Side-chain changes in an antibody Fv designed against an HK97 gp10 family phage protein

The target was an HK97 gp10 family phage protein from unclassified Betaproteobacteria.

Target sequence: MINFEEKRAAAAAHIRRTVDEVLKVAQSARASAMVAGGSKPHVSISKQVSDLNDAYFRAMLSGIEFATRGHFDHGRESYGFTEWILRGRLVDVTVRAKQGDPG

Starting Fv, numbered sequentially along each chain: VH: QVQLQQPGAELVKPGASVRLSCKASGYTFTFGIMYWVRQRPGQGLQSIGGIFPLNGLTNFNERFKTKATLTVDKSSSIAYLQLNSLTSEDSAVYYCTRFVLLYGGRGFDYWGQGTLVTVSA VL: DIQMTQTTSSLSASLGDRVTISCRASQDISNYLNWYQQKPDGTVKLLIYYTSNLYSGVSSRFSGSGSGTDYSLTIKNLEQEDIATYFCQQLLSSPYTFGGGTKLEIK

All structures and binding effects were computed, not measured.

The first mutant combined heavy-chain Phe31Leu + Leu54Trp + Arg106Lys. Phe31 had covered target Val25, Ser28, Ala29, Tyr56, Ala59 and Met60, and Leu54 had touched Val25 and Ser28. Arg106 had formed a salt bridge with target Glu65 and contacted His71 and the Phe72 backbone. The predicted verdict was beneficial, and this mutant became the template, the design on which further changes were made.

Trp54 now lay against target Ser28, Ala29, Tyr56 and Ala59, while Leu31 met Ala55, Tyr56 and Ala59. Lys106 kept only the salt bridge. The large indole seemed to take over much of the surface vacated by Phe31, although no single change could be credited.

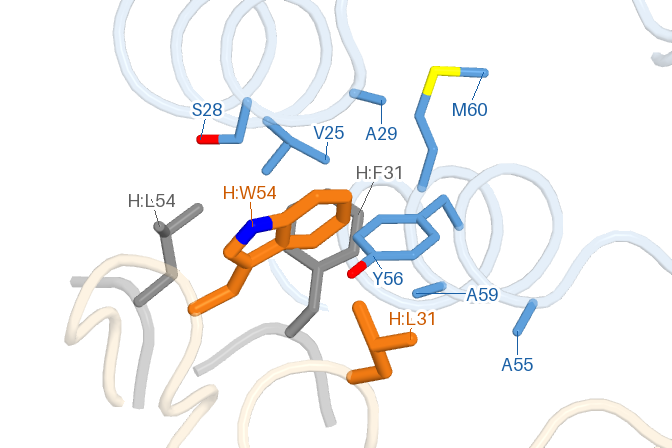
Heavy-chain Phe31Leu + Leu54Trp near target Ser28, Tyr56 and Ala59, with old side chains gray, new ones orange and target residues blue. In every panel, a dashed line is a polar contact in that particular model; only those that persist from model to model count as bonds in the text.

Heavy-chain Ile33Tyr replaced a side chain that rested on target Ser62 and Phe66. When we introduced it, we saw far looser predicted binding than with the template. The complex could not be modelled reliably, so no new contacts could be assigned. The aromatic ring was perhaps too bulky for the space.

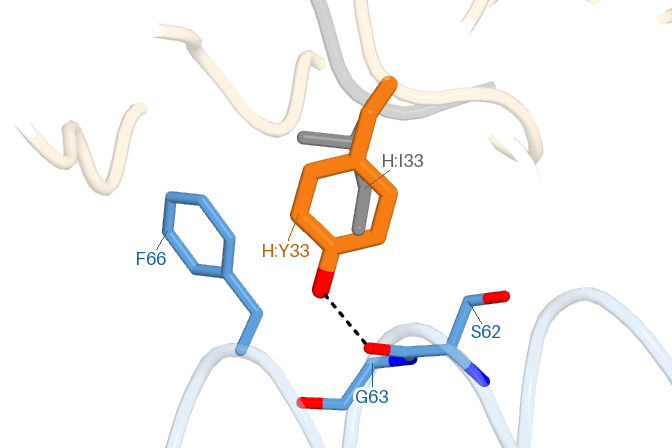
Heavy-chain Ile33Tyr beside target Ser62, Gly63 and Phe66.

Heavy-chain Trp54Gly exchanged the residue facing target Ser28, Ala29, Tyr56 and Ala59. Carrying glycine, the binder was predicted to be greatly impaired relative to the template. No dependable binding geometry emerged. Glycine has no side chain and makes a loop more flexible, and either effect could have contributed.

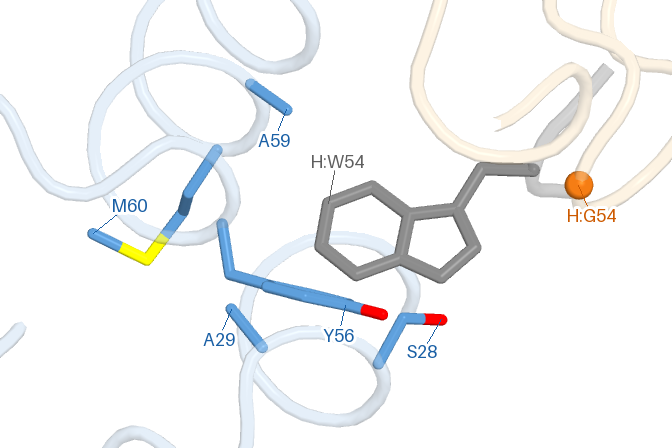
Heavy-chain Trp54Gly, laid onto the template's pose, near target Ser28, Ala29, Tyr56 and Ala59.

Heavy-chain Phe99Trp enlarged a ring that only grazed target Ser62. When this change was introduced, predicted binding improved, and the mutant became the template. Trp99 itself made no persistent target contact. However, heavy-chain Lys106 gained hydrogen bonds to target His71 and the Gly70 backbone, and the backbone of light-chain Leu91 bonded to His71, while some other light-chain contacts were lost. The benefit may have come indirectly, through the positioning of nearby loops.

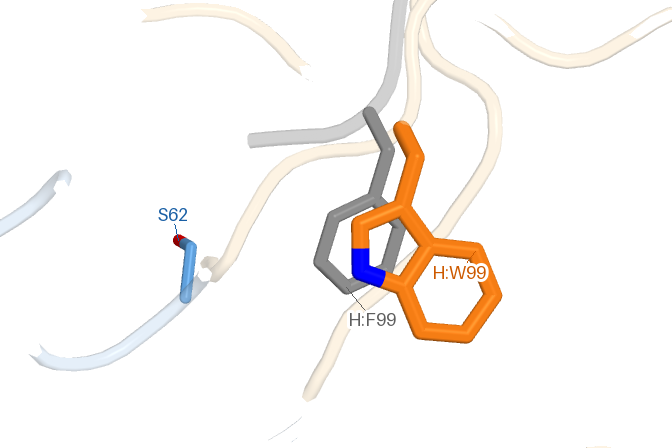
Heavy-chain Phe99Trp near target Ser62.

The next mutant was heavy-chain Leu31Tyr + Tyr35Asp + Leu101Ile. Leu31 had touched target Ala55, Tyr56 and Ala59, and Tyr35 had met Phe66. Leu101 had lain against target Leu61 and bonded through its backbone to Arg58. The computed verdict was strongly detrimental. The binder could not be placed with confidence. A charge beside the nonpolar Phe66 ring was a plausible cause, but the effects could not be separated.

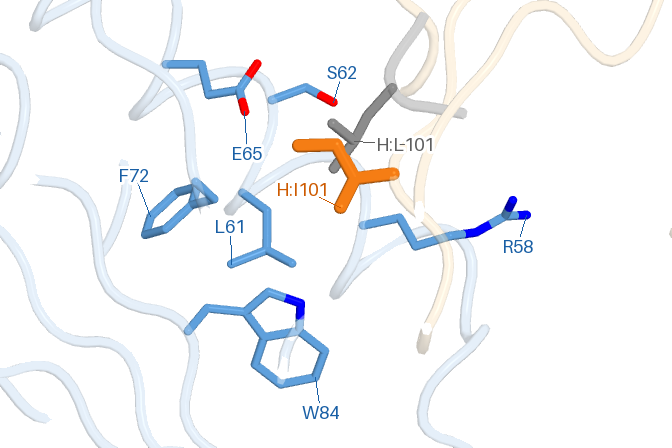
Heavy-chain Leu101Ile among target Arg58, Leu61, Ser62 and Glu65.

Heavy-chain Gly50Ser + Asn59Phe was combined with light-chain Tyr32Phe. Gly50 had brushed target Phe66, Asn59 had hydrogen-bonded to target Arg69 and the Phe66 backbone, and Tyr32 had touched target His71. With these changes, we saw much looser binding in the prediction. The arrangement of the complex was uncertain. Phenylalanine cannot supply the hydrogen bonds of an amide, which may explain part of the loss.

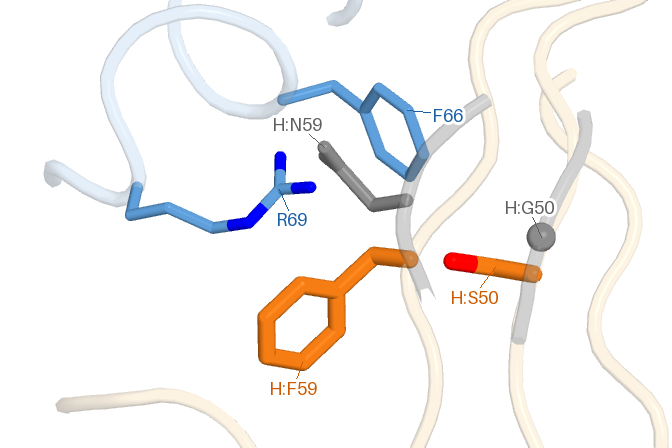
Heavy-chain Gly50Ser + Asn59Phe near target Phe66 and Arg69.

Heavy-chain Leu57Ile moved the branch point of a side chain touching target Glu21, Phe66 and Ala67. Carrying it, the binder improved in predicted binding and became the new template. Ile57 met target Glu21, Lys24 and Phe66. Heavy-chain Trp99 and Leu101 also settled against target Ser62, with Leu101 adding a backbone hydrogen bond. The different shape probably let the loops seat more closely.

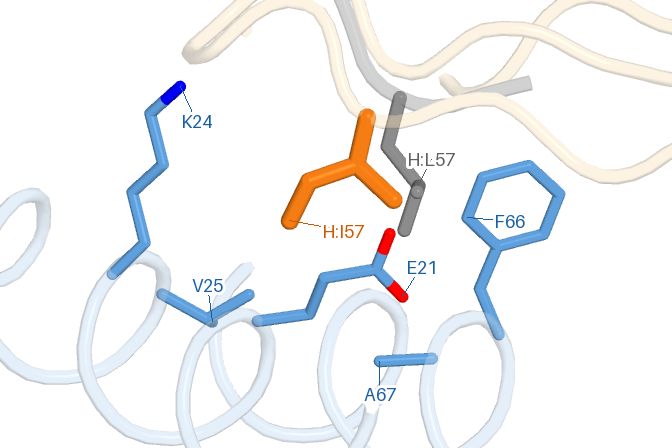
Heavy-chain Leu57Ile among target Glu21, Lys24, Phe66 and Ala67.

Heavy-chain Trp99Pro replaced an indole that by now reached target Ser62, Glu65 and Phe66. When proline was introduced, modelled binding weakened sharply. Pro99 had no lasting target contact, and heavy-chain Lys106 lost its hydrogen bonds to target Gly70 and His71. Those bonds had arrived with tryptophan, suggesting that it supported the loop as well as touching the target.

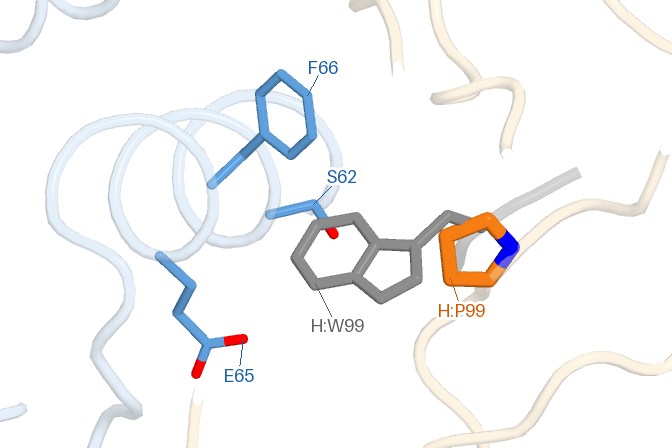
Heavy-chain Trp99Pro near target Ser62, Glu65 and Phe66.

Heavy-chain Tyr35Trp + Asn59Trp + Tyr103Leu came next. Tyr35 had rested on target Phe66, Asn59 had bonded to Phe66 and Arg69, and Tyr103 had scarcely reached target Arg58. The prediction rated this mutant far below the template. Both new tryptophans touched Phe66, and Trp59 also met Arg69, but the Asn59 hydrogen bonds disappeared and heavy-chain Trp99 lost contact with Phe66. Added bulk apparently did not compensate.

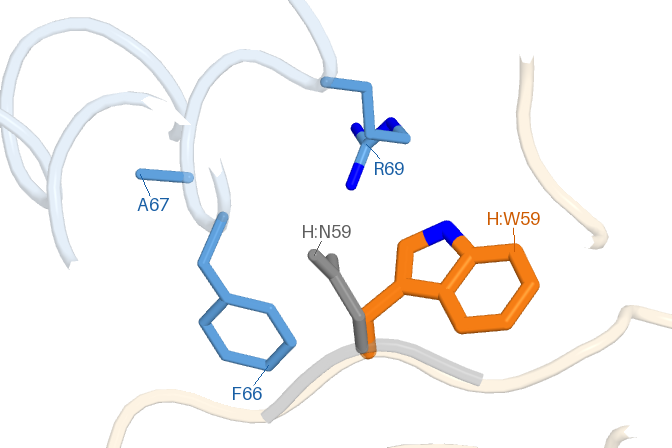
Heavy-chain Asn59Trp beside target Phe66, Ala67 and Arg69.

Heavy-chain Leu31Ser put a small polar residue where leucine had met target Ala55, Tyr56 and Ala59. On introducing it, we saw looser predicted binding. Ser31 only skimmed the alanines and no longer reached Tyr56, so lost nonpolar packing was the likely cause.

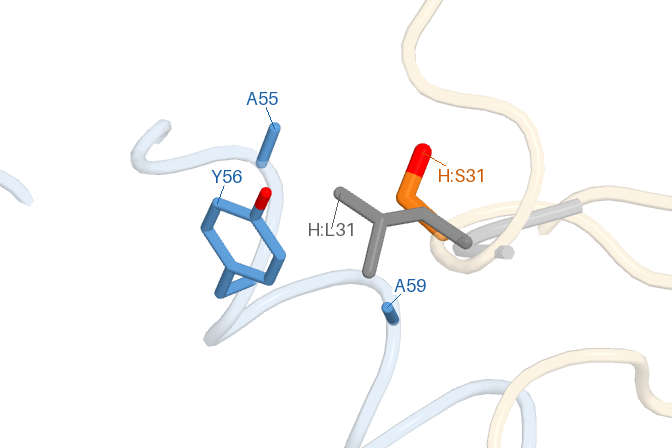
Heavy-chain Leu31Ser near target Ala55, Tyr56 and Ala59.

Another mutant joined heavy-chain Ile57Tyr + Trp99Ile + Leu102Trp. Ile57 had touched target Glu21, Lys24 and Phe66, Trp99 had met target Ser62, Glu65 and Phe66, and Leu102 had grazed target Arg58. With these changes, the binder was severely impaired in computed binding. Tyr57 traded Lys24 for target Ala67, Ile99 held no stable contact, and Trp102 remained marginal. Losing the indole at position 99 may have mattered, as in the proline mutant, but was not isolated here.

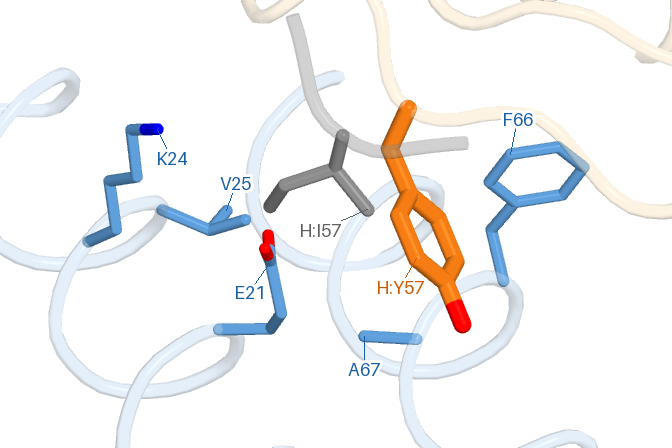
Heavy-chain Ile57Tyr among target Glu21, Lys24, Phe66 and Ala67.

Heavy-chain Ile33Tyr was tried again on the current template, where isoleucine still contacted target Ser62 and Phe66. Once it was introduced, predicted binding weakened greatly. Again no reliable complex emerged, suggesting that the intervening changes had made no room for the ring.

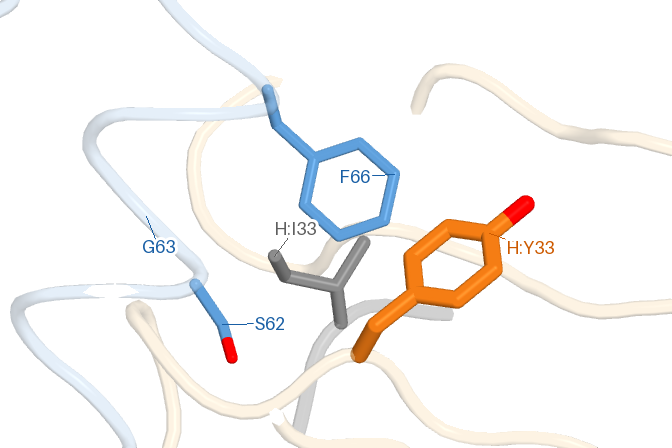
Heavy-chain Ile33Tyr with target Ser62, Gly63 and Phe66.

Heavy-chain Trp54Leu + Thr58Asn + Leu101Ile followed. Trp54 had covered target Ser28, Ala29, Tyr56 and Ala59, Thr58 had brushed target Glu21 and Phe66, and Leu101 had engaged target Arg58, Leu61 and Ser62. The predicted effect was strongly detrimental. Leu54 hardly reached Ser28, Asn58 stayed peripheral, and Ile101 lost Arg58 while gaining target Glu65. The uncovered patch at position 54 was a likely contributor, consistent with the glycine mutant.

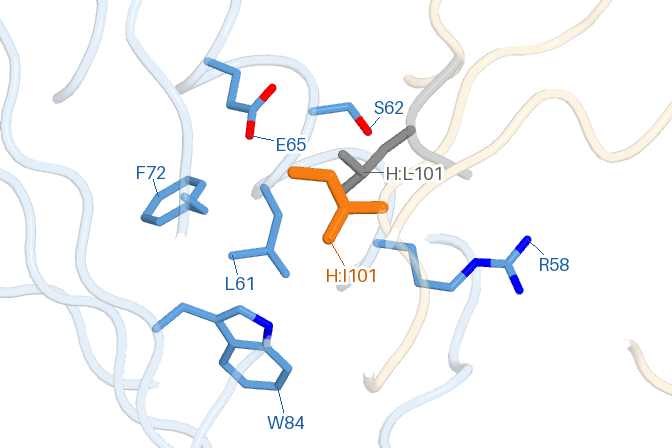
Heavy-chain Leu101Ile near target Arg58, Leu61, Ser62 and Glu65.

Heavy-chain Phe52Leu replaced a ring lying among target Val25, Ala59, Gly63 and Phe66. When we made this change, we saw far looser modelled binding. Leu52 retained only Phe66, and hydrogen bonds from heavy-chain Lys106 and light-chain Leu91 to target His71 were lost. A helical glycine leaves a shallow hollow, which the flat ring probably filled better than leucine could.

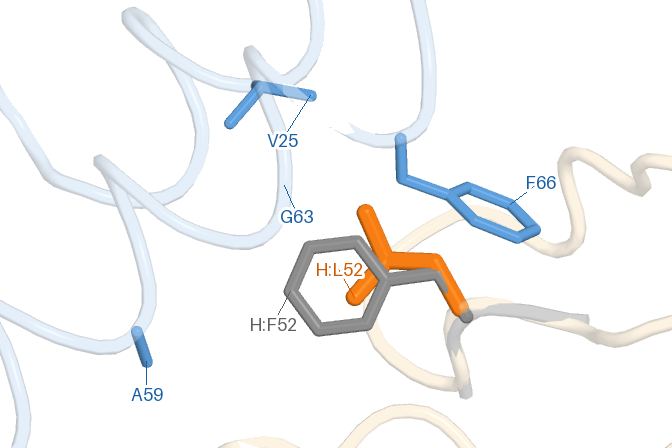
Heavy-chain Phe52Leu among target Val25, Ala59, Gly63 and Phe66.

Light-chain Leu92Gly altered a residue whose backbone hydrogen-bonded to target His71. Carrying it, the binder was essentially unchanged in predicted binding, and the template was retained. Gly92 kept the bond, which needs no side chain and probably explains the tolerance. Elsewhere, light-chain Ser94 gained a hydrogen bond to target Arg69, while heavy-chain Leu101 lost its bond to target Ser62.

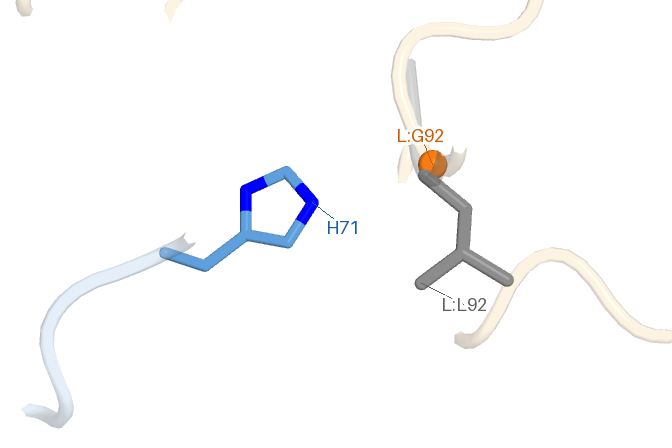
Light-chain Leu92Gly beside target His71.

The best design carried heavy-chain Phe31Leu + Leu54Trp + Leu57Ile + Phe99Trp + Arg106Lys. It was predicted to bind far better than the starting Fv, with a confidently modelled interface.

Final sequence: VH: QVQLQQPGAELVKPGASVRLSCKASGYTFTLGIMYWVRQRPGQGLQSIGGIFPWNGITNFNERFKTKATLTVDKSSSIAYLQLNSLTSEDSAVYYCTRWVLLYGGKGFDYWGQGTLVTVSA VL: DIQMTQTTSSLSASLGDRVTISCRASQDISNYLNWYQQKPDGTVKLLIYYTSNLYSGVSSRFSGSGSGTDYSLTIKNLEQEDIATYFCQQLLSSPYTFGGGTKLEIK

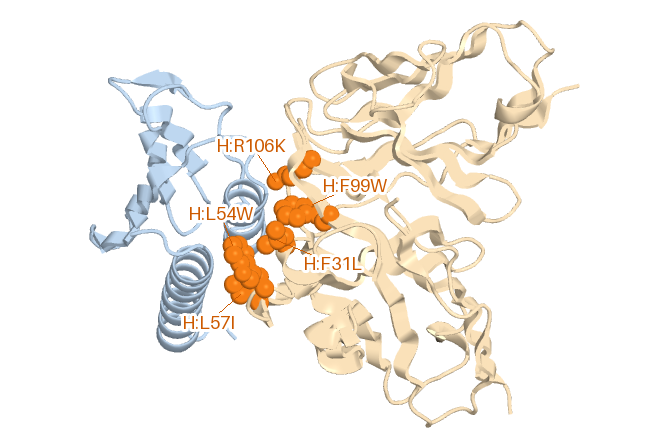
The final complex, with the target pale blue, the binder pale orange and side chains that differ from the start as orange spheres.

Overall, the predictions favored closely fitted nonpolar side chains against the target's helices. On the heavy chain, these were Phe52 over target Gly63, Trp54 and Leu31 around target Tyr56 and Ala59, and Ile33, Ile57 and Trp99 around target Phe66, which Tyr35 also touched. The favored design added polar contacts from heavy-chain Asn59 to target Arg69, from Lys106 to target Glu65, Gly70 and His71, and from the Leu101 backbone to target Arg58 and Ser62, although these positions were never changed alone. At light-chain position 92, the backbone appeared sufficient. The predictions disfavored shrinking the final heavy-chain residues at 31, 52, 54 or 99, placing tyrosine at 33 and, less certainly, putting a charge at 35 or an aromatic ring at 59.